Designing a minibinder against ribonuclease H

Ribonuclease H is an enzyme that cuts the RNA strand of RNA–DNA hybrids. The site studied here is a largely hydrophobic patch of beta sheet, bordered by loops, a short helix and several charged side chains.

Target sequence: MKTLKIFFDGSSHGNPGPSGIGIIVFDESGRVLDKFSRFIGFGTNNEAEYRALIEALRKAMQLGAEKVELYSDSELVVNQIRGVYSVKDEKLKRLHLKCVELLKNFKEYEISYVPRELNAEADRLANDAIMKHLEDMGR

Starting binder, a helical protein of 66 residues: DRTRERAIGRLDRYMSGFPEADRRRLVRMMRGFDSTPPLFFIYVEIRSGAVKTPEEVEALIRRLAQ

A model of the two together, with the target as the first chain:
């Protein structure tokens, strides 16, 4: 069964503010298959985290994963996807529902919390995307 | 550099059940990585139980360093 291990992070400067996402994709052997980031517009930290998860799931589908293991330093996102916490914010509800729909495309999935120190590259990628966007605008 | 050391420190705590000499050797080997993603992979492999012994962790570090 093709399994991918994916670390993701979303960041917002100002919360709400300019926001970015960062994703790192490993295969089962520990090879990095992809690292990418994107500026995603304006929003909150929690919105950026969910949007990072959406893009991580889309990448996993593109790569033909049957199982996806997802790692996040957001306790809120992990616990809301696991169904432990309810989702009350209307913007987060829409993003959460999108993630739930995308997750149906995999034979198996797991989502787990990781300490921030062990998600540092995804965080760096997200922040770099914001900084690059802001620099480009300042031309 | 501080980012890498903080990640290594978190991993060291996950290896607290290993003999001290093994932990120190493994930490020294981890400092040889130029980036943090290999450390993330090692962490999830220890946490899941895919690697359990100092020898298994050493073999993983060597494979990722290739």
């Amino acid at each position: 069964m093709k399994t991918l291990k994916i670390f993701f992070d979303g960041s917002s400067h100002g919360n709400p503010g300019p926001s970015g996402i960062g994703i790192i994709v490993f295969d089962e052997s520990g090879r990095v298959l992809d690292k990418f980031s994107r500026f995603i517009g304006f929003g909150t930290n929690n919105e950026a985290e969910y949007r990072a998860l959406i893009e991580a799931l889309r990448k996993a589908m593109q790569l033909g994963a049957e199982k996806v293991e997802l790692y996040s330093d957001s306790e809120l996102v992990v616990n809301q996807i696991r169904g432990v916490y309810s989702v009350k914010d209307e913007k987060l509800k829409r993003l959460h529902l999108k993630c739930v729909e995308l997750l149906k495309n995999f034979k198996e999935y797991e989502i787990s919390y990781v300490p921030r120190e062990l998600n540092a590259e995804a965080d760096r990628l997200a922040n770099d995307a914001i900084m690059k966007h802001l620099e480009d605008m300042g031309r | 550099d501080r980012t890498r050391e903080r990640a290594i420190g978190r991993l060291d705590r996950y290896m607290s059940g290993f003999p001290e000499a093994d932990r120190r050797r493994l930490v020294r080997m981890m400092r040889g990585f130029d980036s943090t993603p290999p450390l993330f992979f090692i962490y999830v492999e220890i946490r899941s139980g895919a690697v359990k012994t100092p020898e298994e962790v050493e073999a993983l570090i060597r494979r990722l360093a290739q």

The binder's third helix lies across the site, presenting P37, F40, F41, Y43, V44, E45 and R47, while its first and fourth helices reach the edges. All structures and effects on binding described here are computed, not measured. Each design is built from the working design, the strongest predicted binder up to that point, and compared with it. Mutations always refer to the binder.

1. What does F41S + R47L do to the starting binder? The predicted effect is strongly negative. Binder F41 originally rests against target K5, F26 and the E28–G30 loop, while binder R47 hydrogen-bonds to target S112 and the Y113 backbone. The variant cannot be placed reliably on the target, and losing either the ring or the hydrogen bonds could be responsible.

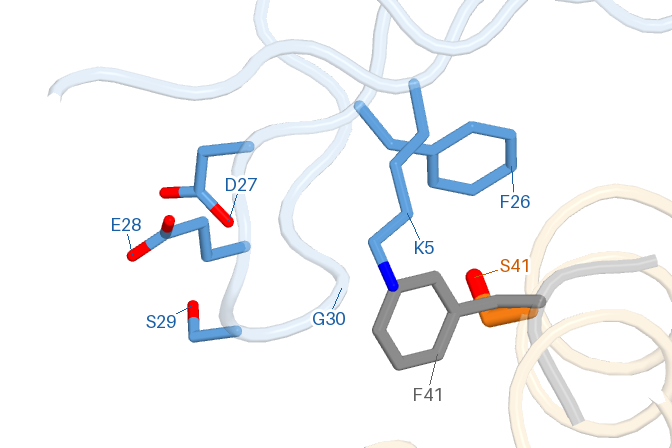
F41S overlaid on the earlier pose, with the old side chain gray, the new one orange and target residues, including K5 and F26, blue. Each close-up shows one of several predicted models, with close polar atoms joined by dashes; the discussion ignores those that don't recur across predictions.

2. How does F40I + R63L fare? It is predicted to bind far worse. Binder F40 spans target F7, I24 and L118–E121, whereas isoleucine reaches only F7 and F26. On the fourth helix, L63 gives up arginine's hydrogen bond to the target's S29 backbone, and binder P37 also loses target E121. Poorer packing is a plausible cause, though the two mutations are not separated.

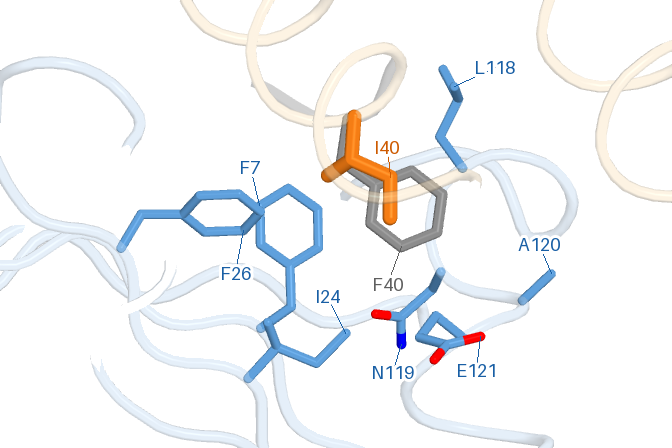
F40I among target F7, I24, F26 and L118–E121.

3. What happens with F41V alone? This mutation is predicted to be harmful. Valine still meets target F26 and G30 but no longer reaches K5, E28 or S29, although binder P37 picks up target I24. Being hydrophobic seems insufficient at position 41, where a broad ring can cover both sheet and loop.

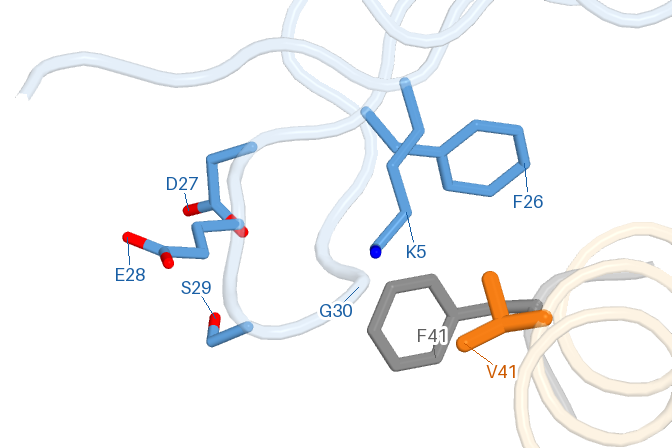
F41V beside target K5 and F26–G30.

4. What about two tyrosines on the third helix, T36Y + P37Y? Predicted binding is much worse. Binder T36 only grazes target E121, and P37 sits against F26 and E121. Now Y36 meets target A120, while Y37 adds I24, V32 and K35 and hydrogen-bonds to K35 and E121. These extra contacts do not explain the loss, which may reflect bulk or a change in the helix's shape.

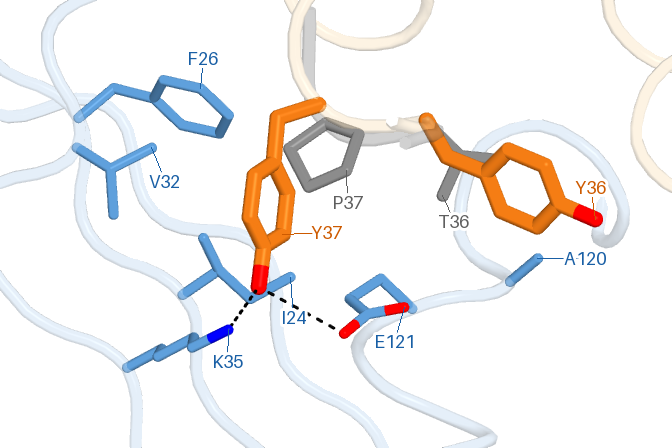
T36Y + P37Y with target I24, F26, V32, K35, A120 and E121.

5. Does R47N change anything? Its predicted effect is negative. Arginine reaches from the third helix to target S112 and the Y113 backbone, while the shorter asparagine finds no lasting partner. The cost could lie in lost reach or lost positive charge.

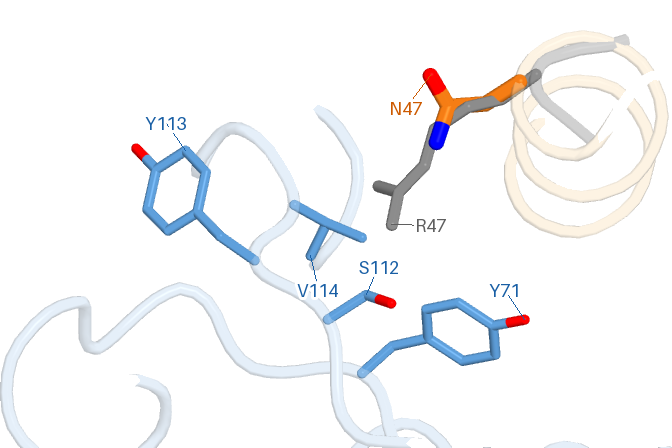
R47N near target Y71 and S112–V114.

6. Where does A7I + F41D land? The pair is predicted to be very harmful. Binder A7, on the first helix, originally brushes target E117 and L118, but the variant has no dependable placement from which to read new contacts. Aspartate is the likelier culprit, since it replaces the ring covering target F26 with a small, charged group.

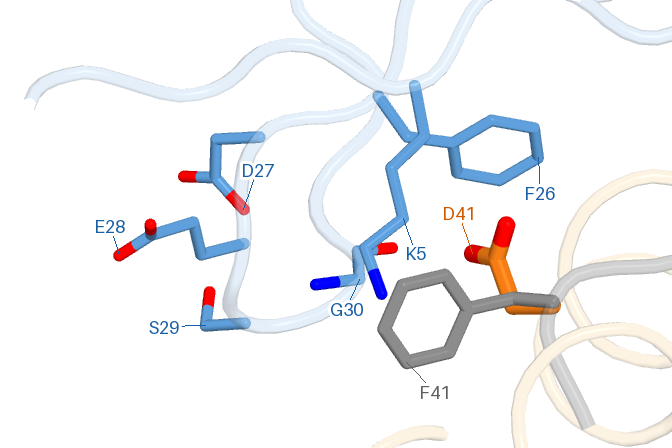
F41D overlaid on the earlier pose, beside target K5 and F26–G30.

7. How does R6Y + Y43H compare? Predicted binding is about the same, so the start remains the working design. Binder Y6 leans on target E117, which R6 only skimmed, and binder R10 also settles against it. Histidine at 43 keeps target V114 and L118 but loses P115. The changes may offset each other, or each may matter little.

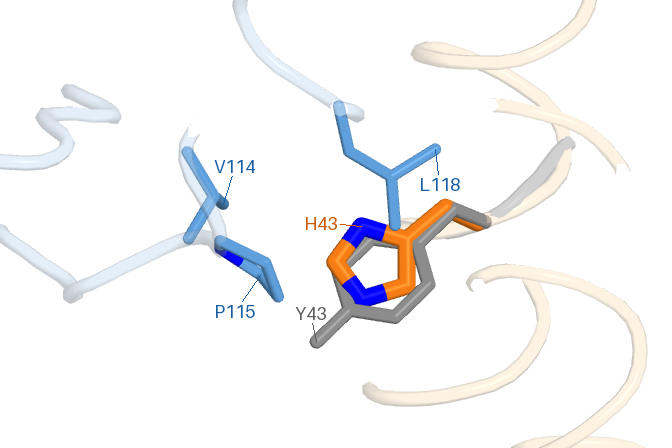
Y43H against target V114, P115 and L118.

8. What does R10I do on the first helix? The predicted effect is positive, and this becomes the working design. Isoleucine gives up the salt bridge to target E117 but nestles against P115, E117 and L118, while binder A7 gains firmer contact with the latter two. A compact hydrophobic side chain may let this helix sit more snugly.

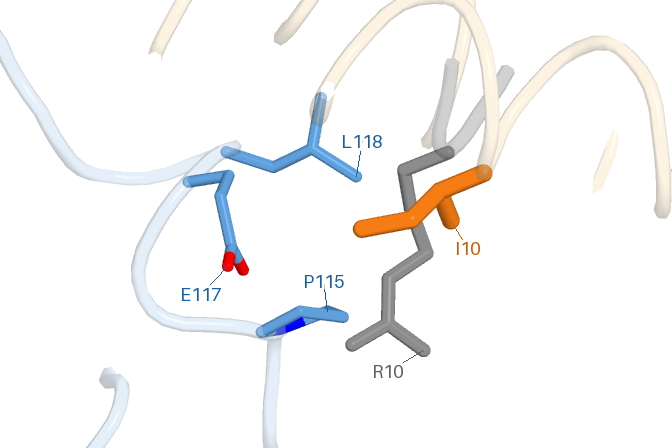
R10I against target P115, E117 and L118.

9. How does the binder respond to E45Y? It is predicted to bind far worse. Binder E45 forms a salt bridge with target K5. Tyrosine still touches that lysine and adds a hydrogen bond to the target's E28 backbone, but these apparently cannot replace the pairing of opposite charges.

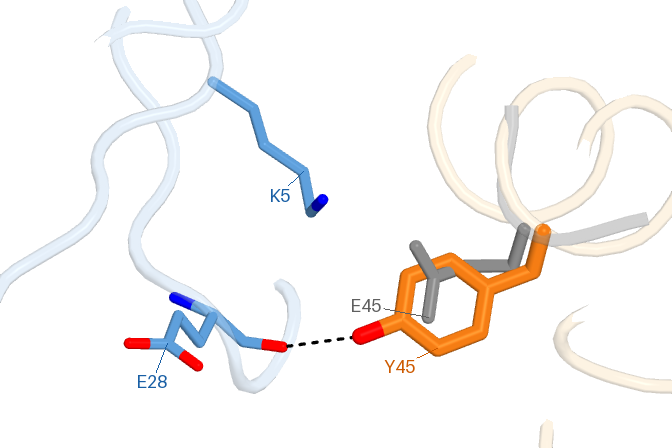
E45Y with target K5 and E28.

10. Does R63S matter on the fourth helix? It is predicted to be harmless, and R63 stays. Serine loses the hydrogen bond to the target's S29 backbone and makes no persistent contact of its own, suggesting that this peripheral bond contributes little.

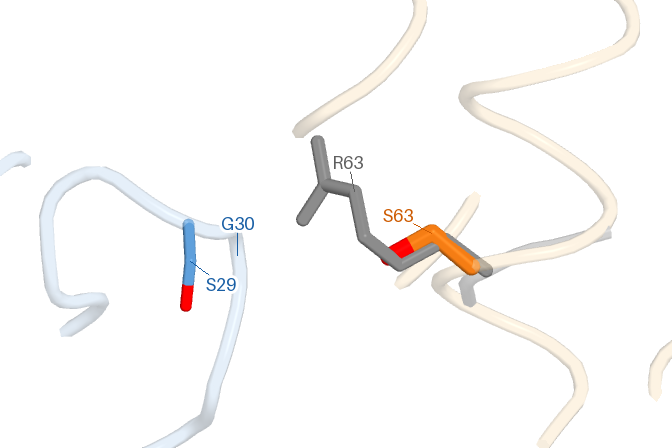
R63S near target S29 and G30.

11. What comes of F40L? The design is predicted to bind worse. Leucine keeps target F7 and L118 and adds V114, but lets go of N119–E121, and binder A7 loses its hold on target E117. The branched side chain may fit this surface less well than a flat ring.

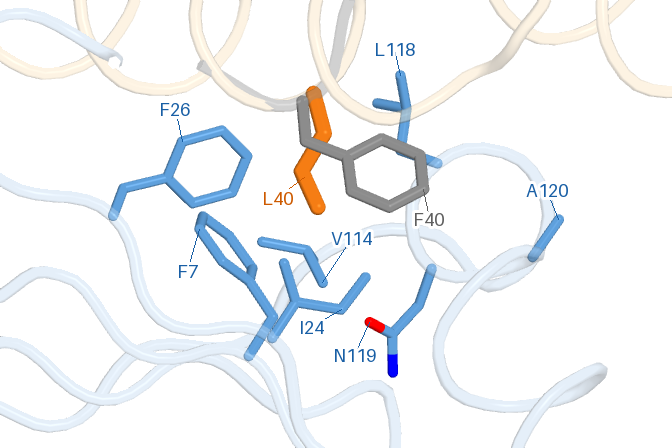
F40L among target residues including F7, V114 and L118.

12. And Y14E + R47K? The pair is predicted to be helpful, and both mutations join the working design. Position 14, on the first helix, has no stable target contact before or after. Binder R47 by now only grazes target Y113, and lysine has no regular partner, though unlike asparagine it keeps the charge. Binder F40 regains target I24, but the contacts neither clearly explain the gain nor assign it to one mutation.

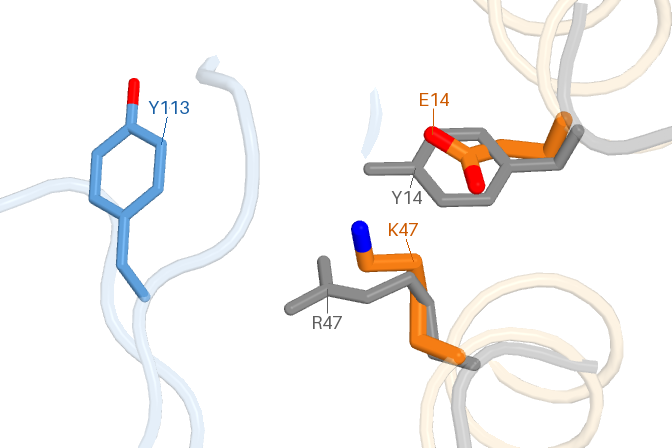
Y14E + R47K, shown with target Y113.

13. What does a ring do in R63Y? The predicted effect is neutral, and the mutation is not kept. Both side chains lie against target S29 and hydrogen-bond to it, arginine through the target's backbone. Together with R63S, this points to a tolerant position.

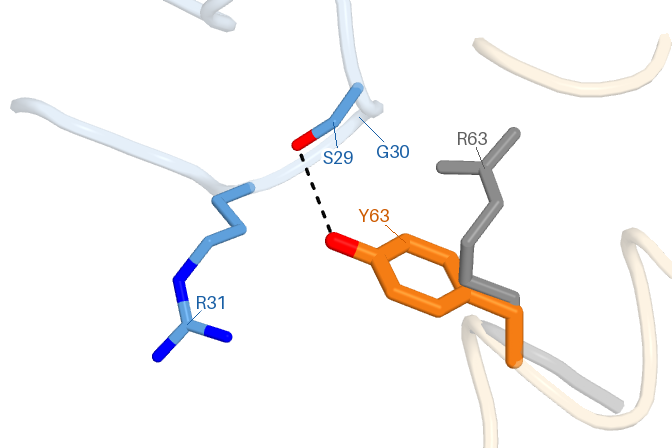
R63Y beside target S29, G30 and R31.

14. What happens when F40A removes a ring? The variant is predicted to bind better and becomes the working design. Alanine retains target F7 and L118 while giving up I24 and N119–E121. Binder F41 also loses target E28, and binder E45 comes near the similarly charged target E69. These changes do not account for the gain, though a small side chain may let the helix seat more comfortably.

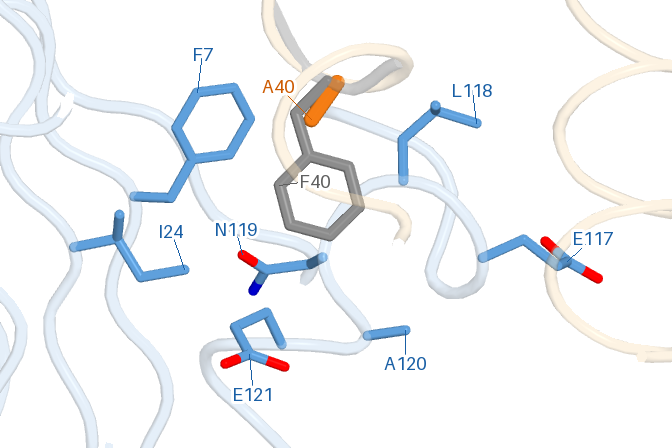
F40A among target F7, I24 and E117–E121.

15. How does P37F turn out? Its predicted effect is negative. Phenylalanine keeps proline's contacts with target F26 and E121 and adds I24 and K35, while binder T36 gains hydrogen bonds to target E121. As with tyrosine here, the added contacts leave the result unexplained, and a large ring may simply suit this part of the helix poorly.

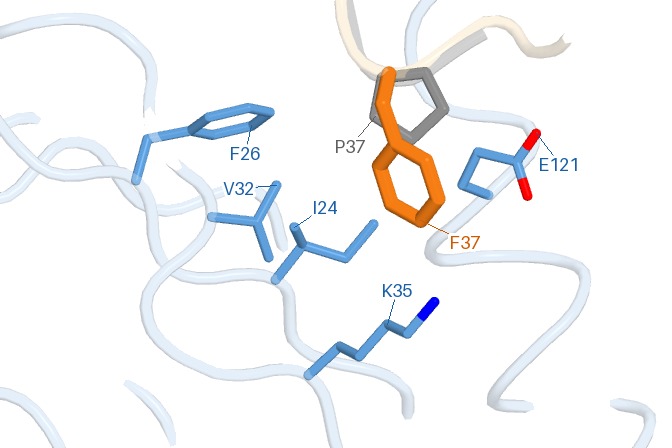
P37F with target I24, F26, V32, K35 and E121.

16. What if F41E places an acid near target K5? It is predicted to be very harmful. Glutamate forms a salt bridge with K5 and touches target Y71, but leaves F26, S29 and G30 and approaches the negative E69. The binder shifts, loosening its first helix's contacts with target E117 and L118. A new charge pair seems a poor trade for aromatic packing.

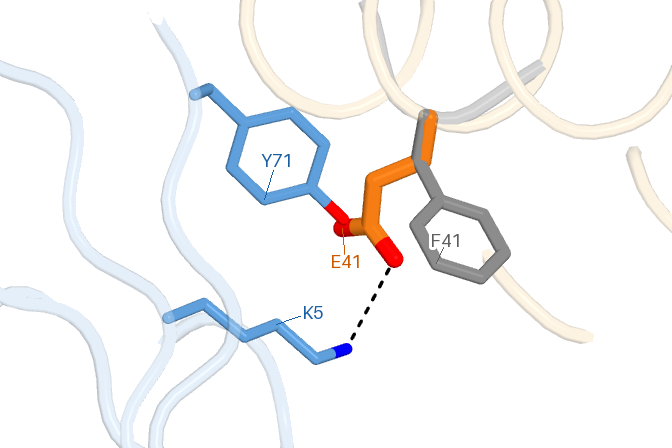
F41E with target K5 and Y71, the old binder overlaid on the new pose.

17. What does the reversal I10R do at this point? Predicted binding is essentially unchanged, and I10 stays. Arginine restores the salt bridge with target E117 and, like isoleucine, contacts P115 and L118. Isoleucine's earlier advantage may therefore depend on the surrounding sequence, which has since changed.

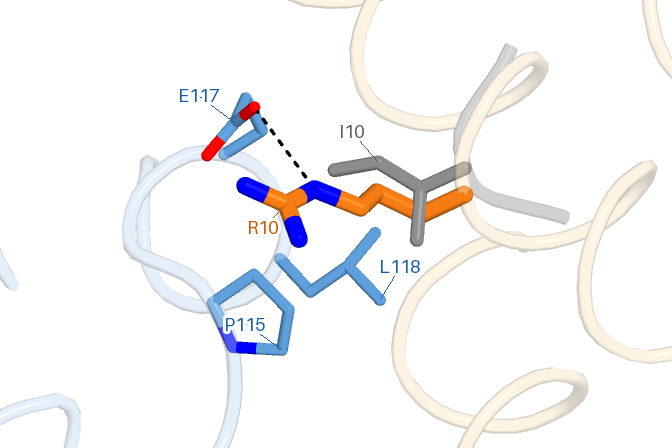
I10R against target P115, E117 and L118.

18. How does P37I + F41Y perform? The pair is predicted to be harmless but is not carried forward. Isoleucine meets target F26 and E121 just as proline does. Tyrosine preserves phenylalanine's contacts and adds hydrogen bonds to the target backbone at E28 and G30. Proline thus appears replaceable, and keeping a ring at 41 seems to preserve the fit.

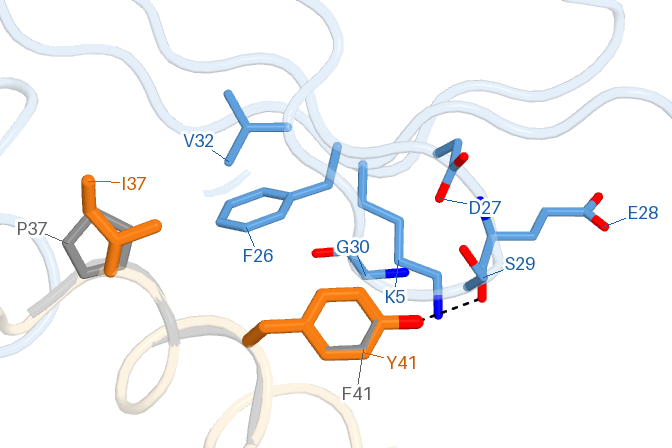
P37I + F41Y with target K5, F26–G30 and V32.

19. What about A40M + F41Y? The predicted effect is neutral, leaving the working design in place. Methionine extends beyond alanine's contacts to target N119 and E121, and tyrosine again bonds to the loop backbone. Binder T36 and P37 gain target A120 and I24, respectively. Position 40 can apparently accept a long, flexible side chain, at least alongside Y41.

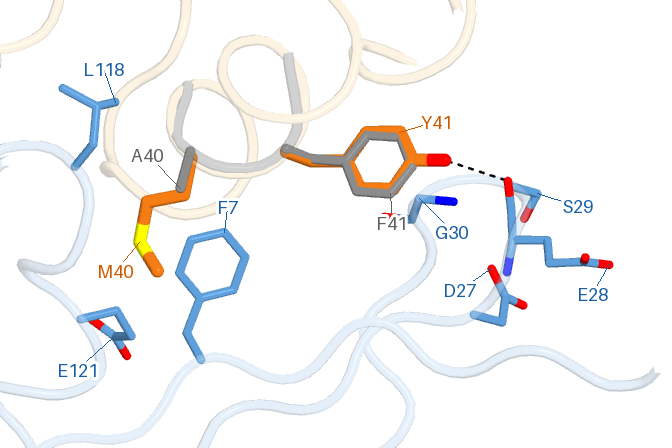
A40M + F41Y with target F7, D27–G30, L118 and E121.

The best design overall is design 14, which carries R10I + Y14E + F40A + R47K. It is predicted to bind far better than the start, and its interface is modelled with confidence.

Final sequence: DRTRERAIGILDREMSGFPEADRRRLVRMMRGFDSTPPLAFIYVEIKSGAVKTPEEVEALIRRLAQ

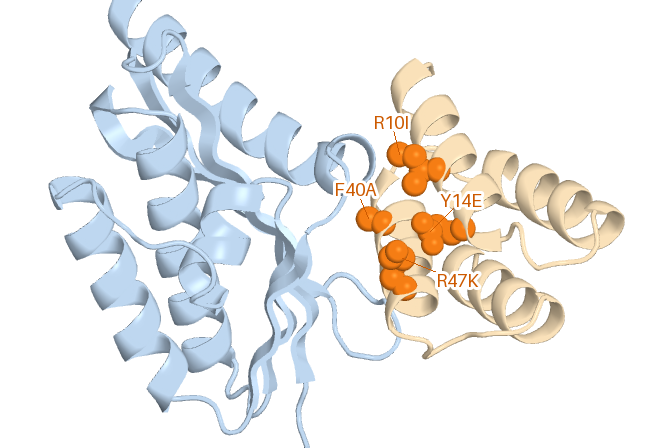
The whole final complex, with the target pale blue, the binder pale orange and the side chains that differ from the start as orange spheres.

For this target, the predictions favor a third helix with an aromatic ring at binder position 41, covering target F26 and the neighboring loop, and glutamate at 45, paired with target K5. Alanine is favored at 40, facing target F7 and L118, and proline suits 37. Methionine at 40 and isoleucine at 37 are each tolerated alongside Y41. Binder Y43 and V44 extend the hydrophobic face toward target V114 and Y71, although V44 is never varied.

At the edges, isoleucine at binder position 10 matches or beats arginine, E14 and K47 are supported only as a pair, and 63 accepts quite different side chains. The predictions disfavor small or acidic residues at 41, tyrosine at 45, asparagine at 47, large rings at 37, and leucine or probably isoleucine at 40. Extra contacts alone are an unreliable guide to better predicted binding.